The target is an antibiotic biosynthesis monooxygenase from Microbacteriaceae.

Target sequence: MYTSTFIFEAKTYDEDFHQLNDTIAERARKIPGFLGEEEWHNPVAGLHSEVYYWESLEALQQLIGMPDHKDAKSQYERWIGAHRVVIAEVLSTYGQPGLGIEHVPIQS

Starting nanobody, numbered sequentially along the chain: QVQLQESGGGLVQAGGSLRLSCAASGTINILTLMGWYRQAPGKEREFVATIGWDGDADYADSVKGRFTISRDNAKNTVYLQMNSLKPEDTAVYYCAVIFGIYGLDRYWGQGTQVTVSS

A model of the two together, with the target as the first chain:
């Protein structure tokens, strides 16, 4: 199991950004091997974190092949400032149920 | 960091062919797109073609059927076979590496000149 974490500072939130972000999330959910998503934010720091869970790197690769590459510049530069991407392999999960994140199973 | 080194540009007559090459150094993996963009004098840089790690390719409408993109993952190298060249294809061709789903992390080569004469 792999995670892709996108940490970013938003320049602005408008209707077009929300629609675009929702479209990407909808596409991700249709990829065979997408396991789930979670969103976190730190309102004091003004940072957002979007975490996607993937069965394989090949599944994650299918989402990467979808970005807007038809222009020389990314259209997301309008809304996204500083950012960091983390790709990680999950070694184990453990804890208690009831957090509403069942795509992160408790190790048995 | 990613560094890109282009080659294969030059002067060619209309109807001719050229093959561009771009070798990438640095971190290139299954999660990257490689591609070609071009910029004619007085115009903005425009998309030509991209290719994923699995060989899935996309093309601008203006080059479909004439240009073929390919990549050699073992060499971290992308190629552009340009056939049936037209004067309108005259431009500086830039190699690109694109990371992530938002395409915010893009790296560019220095460019190679392609000139197509009548």
């Amino acid at each position: 199991m792999y995670t892709s974490t996108f940490i970013f500072e938003a320049k602005t939130y408008d209707e077009d950004f929300h629609q675009l972000n929702d479209t990407i999330a909808e596409r991700a959910r249709k990829i065979p091997g997408f396991l789930g998503e979670e969103e976190w934010h730190n309102p004091v720091a003004g940072l957002h974190s979007e975490v996607y869970y993937w069965e394989s790197l090949e599944a994650l690769q299918q989402l990467i092949g979808m970005p807007d590459h038809k222009d020389a510049k990314s259209q997301y530069e309008r809304w996204i400032g500083a950012h960091r991407v983390v790709i990680a392999e999950v070694l184990s999960t453990y804890g208690q149920p009831g957090l509403g994140i069942e795509h992160v199973p408790i190790q048995s | 960091q990613v560094q890109l080194q282009e080659s294969g540009g030059g002067l060619v007559q209309a109807g001719g062919s050229l093959r561009l090459s771009c070798a990438a150094s640095g971190t290139i993996n299954i999660l990257t797109l490689m591609g070609w963009y071009r910029q004619a004098p007085g115009k903005e840089r425009e998309f030509v073609a991209t290719i994923g790690w699995d060989g899935d390719a996309d093309y601008a409408d203006s080059v479909k059927g004439r240009f073929t993109i390919s990549r050699d993952n073992a060499k971290n190298t992308v190629y552009l076979q340009m056939n049936s060249l037209k004067p309108e294809d005259t431009a500086v061709y830039y190699c690109a590496v694109i990371f992530g789903i938002y395409g915010l992390d893009r790296y560019w080569g220095q460019g190679t000149q392609v000139t197509v004469s009548s």

Every structure and every change in binding described here is a computer prediction, not a measurement.

Does R106Y improve binding to the target? Result: no, a predicted regression. In CDR3, the binder's R106 hydrogen-bonds to the backbone of target loop residues D68, D71 and A72. Tyrosine bonds to the H69 and D71 backbone instead, and several neighbouring contacts rearrange. Arginine's flexible, donor-rich side chain probably suits this loop better. The starting design remains the template, the best so far, on which each round builds.

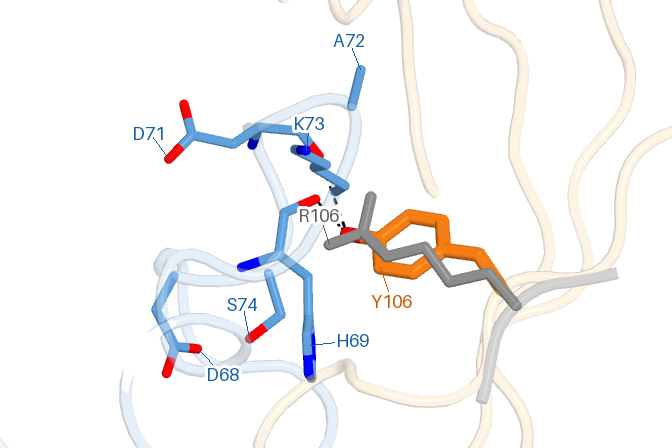
R106Y by target D68, H69, D71 and A72, with the old side chain gray, the new one orange and target residues blue. Throughout, dashed lines are the polar contacts of just the one model drawn; the text goes by what most predictions agree on, which may be fewer bonds.

Is I101V/G103R an upgrade over the template? Result: no, a predicted downgrade. In CDR3, V101 keeps target L63 and adds I24. Where glycine made little contact, R103 bonds to the target backbone at I64 and M66 and forms a salt bridge with D68. Hydrogen bonds from binder D58 and R106 are lost, which may offset those gains.

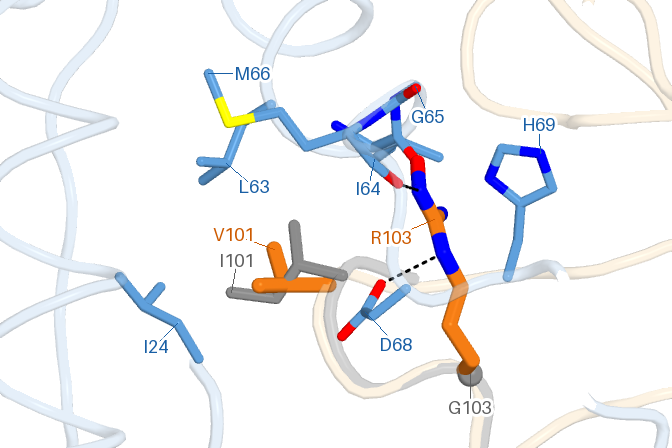
I101V/G103R near target I24, L63, I64, M66 and D68.

Is L33E/D105F a stronger binder? Result: no, it is predicted to be far weaker. In the template, CDR1's L33 grazes the target around I64, and CDR3's D105 hydrogen-bonds to target H83. The variant cannot be placed reliably, so a buried charge and a lost bond are only possible causes.

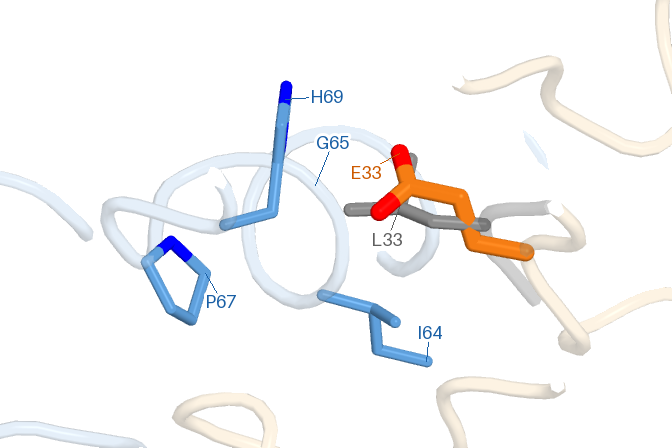
L33E beside target I64, G65, P67 and H69.

Does G100S/R106L compromise recognition of the target? Result: yes, predicted recognition suffers. Position 100 in CDR3 stays marginal, while L106 makes no lasting contact where arginine held the backbone of target D68, D71 and A72. As in the first round, this suggests the loop needs hydrogen-bond donors.

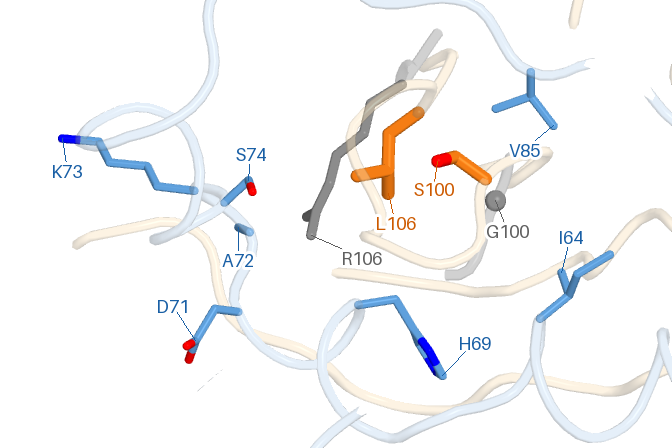
G100S/R106L with target I64, D71, A72, K73 and V85.

Is Y102L/L104H a favourable change? Result: no, it is predicted to be very unfavourable. These CDR3 residues normally share target F6, Y76 and I80, and Y102 also hydrogen-bonds to target E50. No dependable pose emerges. Losing the ring at one position and adding polarity at the other may spoil the fit to this largely hydrophobic pocket.

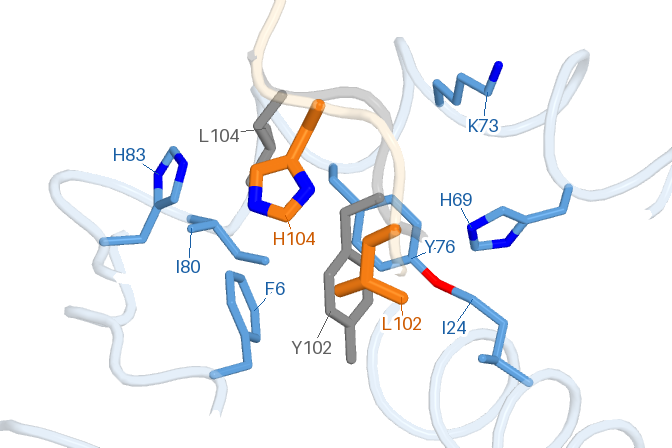
Y102L/L104H among target F6, I24, Y76, I80 and H83.

Does L33H/Y102R represent an improvement? Result: no, a large predicted regression. Histidine replaces a leucine lying lightly against target I64 and H69, and arginine replaces the tyrosine next to target E50. With no trustworthy structure, the blame cannot be assigned to either mutation.

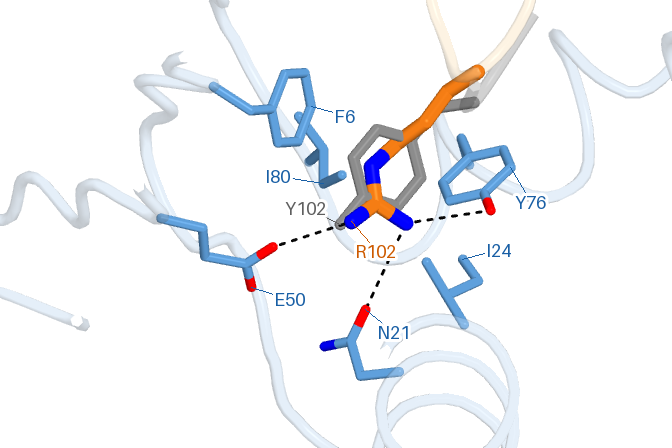
Y102R amid target F6, N21, I24, E50 and Y76.

Is A57T an upgrade? Result: no, a predicted sideways move. Neither alanine nor threonine at this CDR2 position holds a contact with the target, and the template stays unchanged.

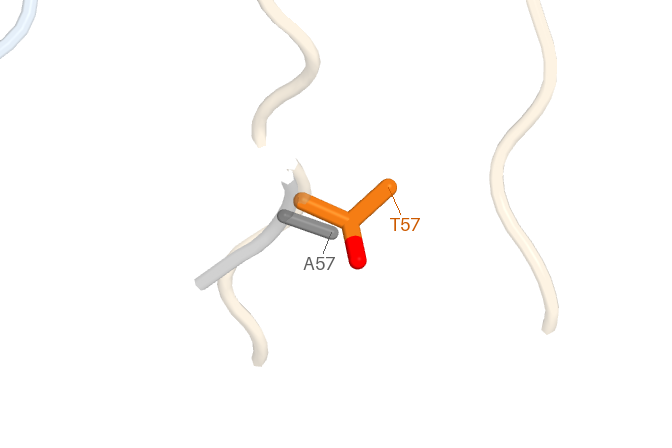
A57T, with no target residue near enough to draw.

Does D54A/D58G make a stronger binder? Result: no, its modelled binding is much weaker. In the template's CDR2, D54 only brushes target Q61, but D58 hydrogen-bonds to target H69 and pairs with K70. Losing that salt bridge is a plausible cause, though the mutations come together and the new pose is uncertain.

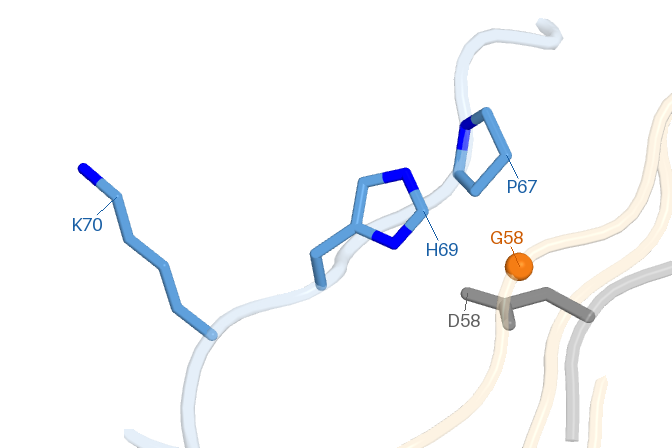
D58G next to target P67, H69 and K70.

Does Y102M/G103P compromise recognition? Result: yes, severely, according to the prediction. Methionine lacks the hydroxyl that reaches target E50, and proline restricts CDR3 where glycine skims target P67 and S74. Either could matter, but there is no reliable pose to inspect.

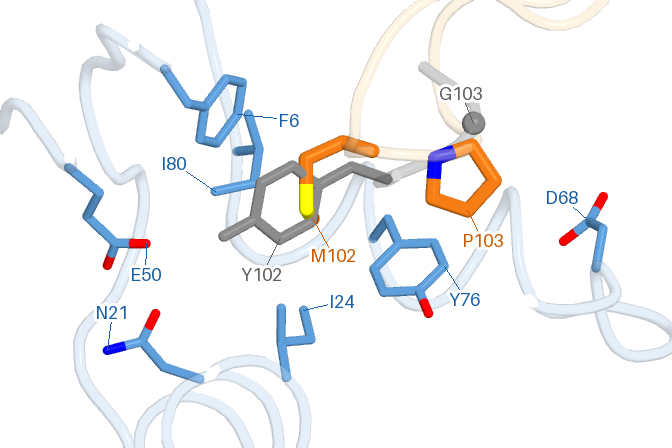
Y102M/G103P near target F6, E50, D68 and Y76.

Is T50L/Y102R favourable for binding? Result: yes, it is predicted to be favourable. R102 gives up target I80 but retains tyrosine's contacts with F6, I24, Y76 and S74, and the hydrogen bond to E50 becomes a salt bridge. A greasy stem with a charged tip seems well suited to this pocket.

In CDR2, L50 touches target H69 as threonine did, and binder L33 and D58 now meet target M66. Y102R fared badly alongside L33H, so its partner evidently matters. Both mutations enter the template.

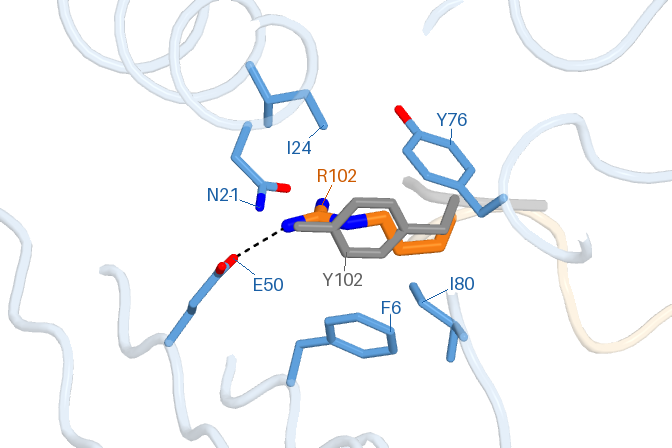
Y102R with target F6, I24, E50, Y76 and I80.

Does G52T/G103R improve binding? Result: yes, a predicted improvement. Both glycines made only glancing contact. Now CDR2's T52 rests on target G65, and R103 hydrogen-bonds to the backbone of I64 and M66, where a target helix ends and carbonyls are likely to be available. G103R lost when paired with I101V on the earlier template, so it cannot be credited alone. Both mutations are carried forward.

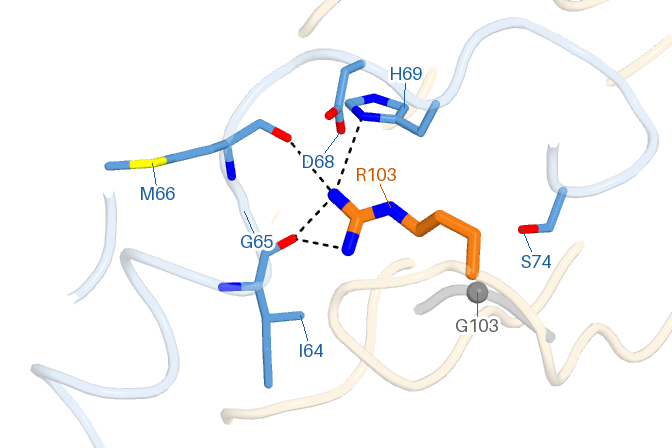
G103R beside target I64, G65 and M66.

Is T52G/R102Y an upgrade over this template? Result: no, a steep predicted downgrade. Glycine lets go of target G65. Tyrosine regains target I80 and hydrogen-bonds to N21 and E50, but cannot supply arginine's salt bridge, and binder I101 slips off target I24. At least one of T52 and R102 appears important.

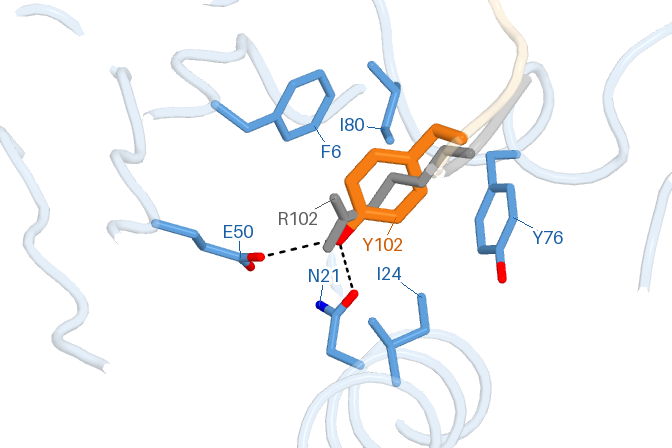
R102Y among target N21, I24, E50 and I80.

Is R102Q/R103L a stronger binder? Result: no, it is expected to be weaker. Q102 keeps target F6, S74 and Y76 but loses N21, I24 and E50. L103 trades bonds to the target backbone for contact with P67, and binder T52 leaves target G65. The arginines' polar tips seem hard to replace.

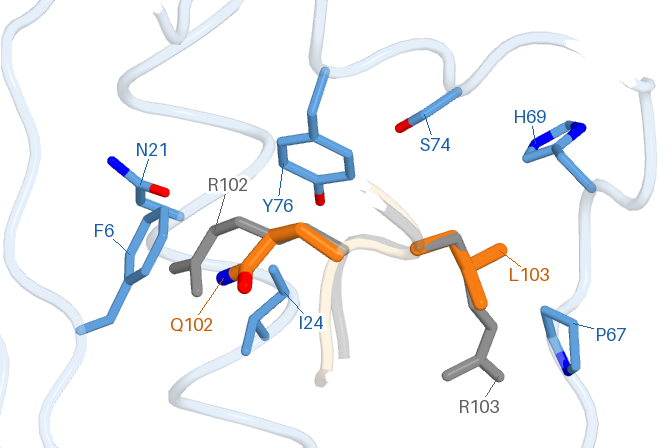
R102Q/R103L near target F6, N21, I24, P67 and Y76.

Does A57T/I101V compromise recognition? Result: yes, predicted recognition drops sharply. Position 57 still has no lasting contact. I101 leans on target I24, L63 and I64, whereas the shorter valine merely grazes I64. Framework contacts with target K70 and A72 also fall away, perhaps because the smaller side chain lets the binder shift.

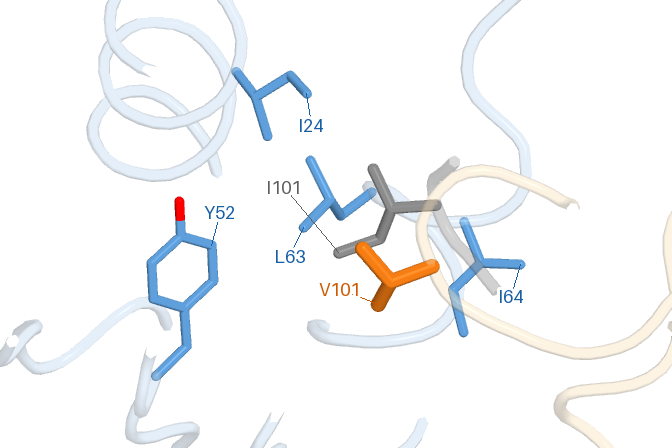
I101V by target I24, Y52, L63 and I64.

Is A57T alone favourable on the current template? Result: yes, the prediction is favourable, and it joins the template. T57 itself still does not engage the target, though binder I101 exchanges target I64 for Y52 and L60. The contacts do not explain why a formerly neutral mutation now helps. The result does point to I101V as the cause of the previous round's loss.

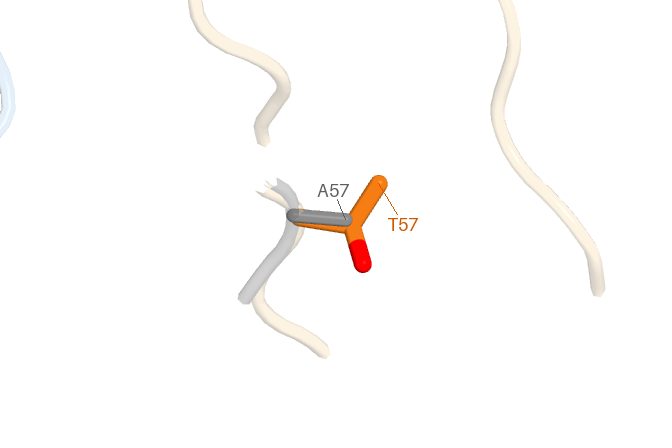
A57T, with no target residue in drawing range.

Does L50T/R102F represent an improvement? Result: no, a large predicted regression. Neither residue at position 50 holds a target contact here. F102 lies against target F6, I24, Y76 and I80 but loses the bonds to N21 and E50, while binder I101 loses target I24 and L60. Hydrophobic packing alone seems insufficient, although L50T may contribute indirectly.

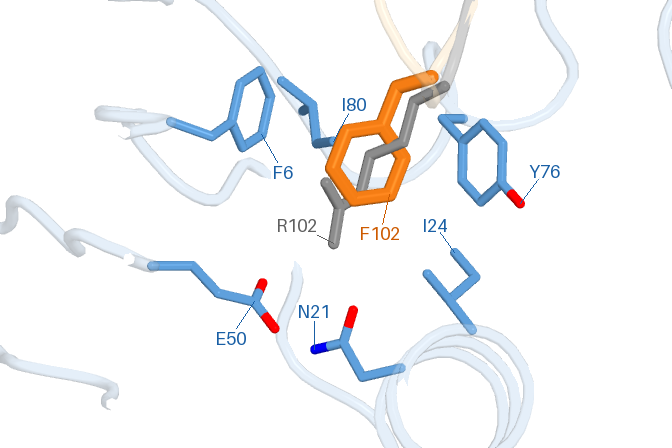
R102F amid target F6, N21, E50, Y76 and I80.

Is L31V an upgrade? Result: no, a major predicted downgrade. CDR1's L31 nestles among target L60, Q61, I64 and I87, and with valine no convincing pose is found. The shorter, beta-branched side chain probably cannot fill this patch.

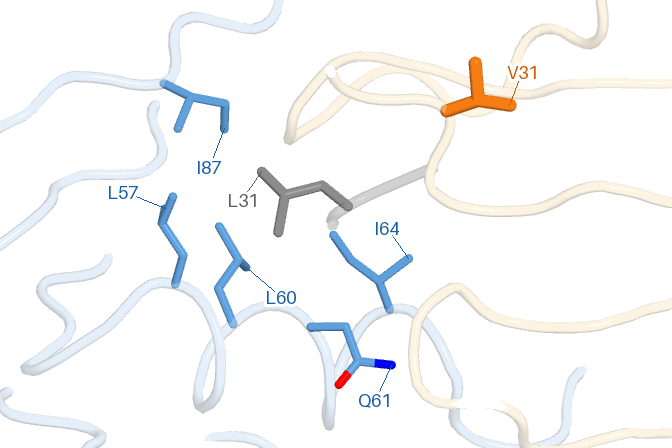
L31V laid onto the template's pose, with target L60, Q61, I64 and I87.

The best design carries T50L/G52T/A57T/Y102R/G103R. Its interface is confidently modelled, and it is predicted to bind far better than the start.

Final sequence: QVQLQESGGGLVQAGGSLRLSCAASGTINILTLMGWYRQAPGKEREFVALITWDGDTDYADSVKGRFTISRDNAKNTVYLQMNSLKPEDTAVYYCAVIFGIRRLDRYWGQGTQVTVSS

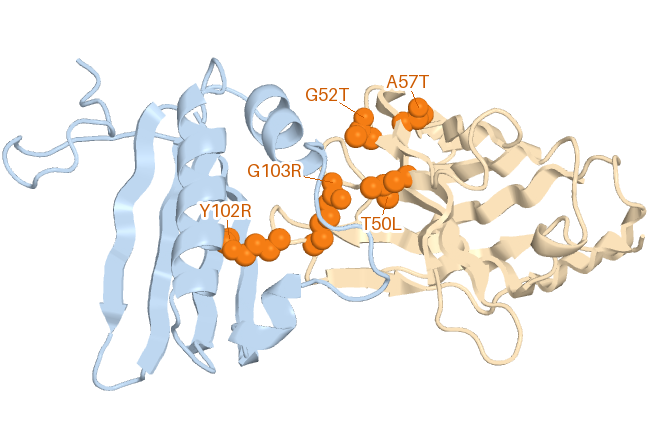
The final complex, with the target pale blue, the binder pale orange and the changed side chains as orange spheres.

So what does this target want? The predictions favour a CDR3 that combines hydrophobic packing with long hydrogen-bond donors. R102 lies along target F6, I24 and Y76 and pairs with E50, R103 bonds to the target backbone at I64 and M66, and R106 does the same at D71 and A72. Binder I101 and L104, with L31 in CDR1, supply aliphatic bulk. In CDR2, a small threonine at 52 meets target G65 and an acid at 58 pairs with target K70, while L50 and T57 are kept without a clear direct role.

The predictions argue against shortening binder L31 or I101 to valine and against replacing R106 with tyrosine or leucine. With less certainty, because these mutations come in pairs, they also disfavour an uncharged residue at 102, polar residues at 33 or 104, and removing the acids at 58 or 105.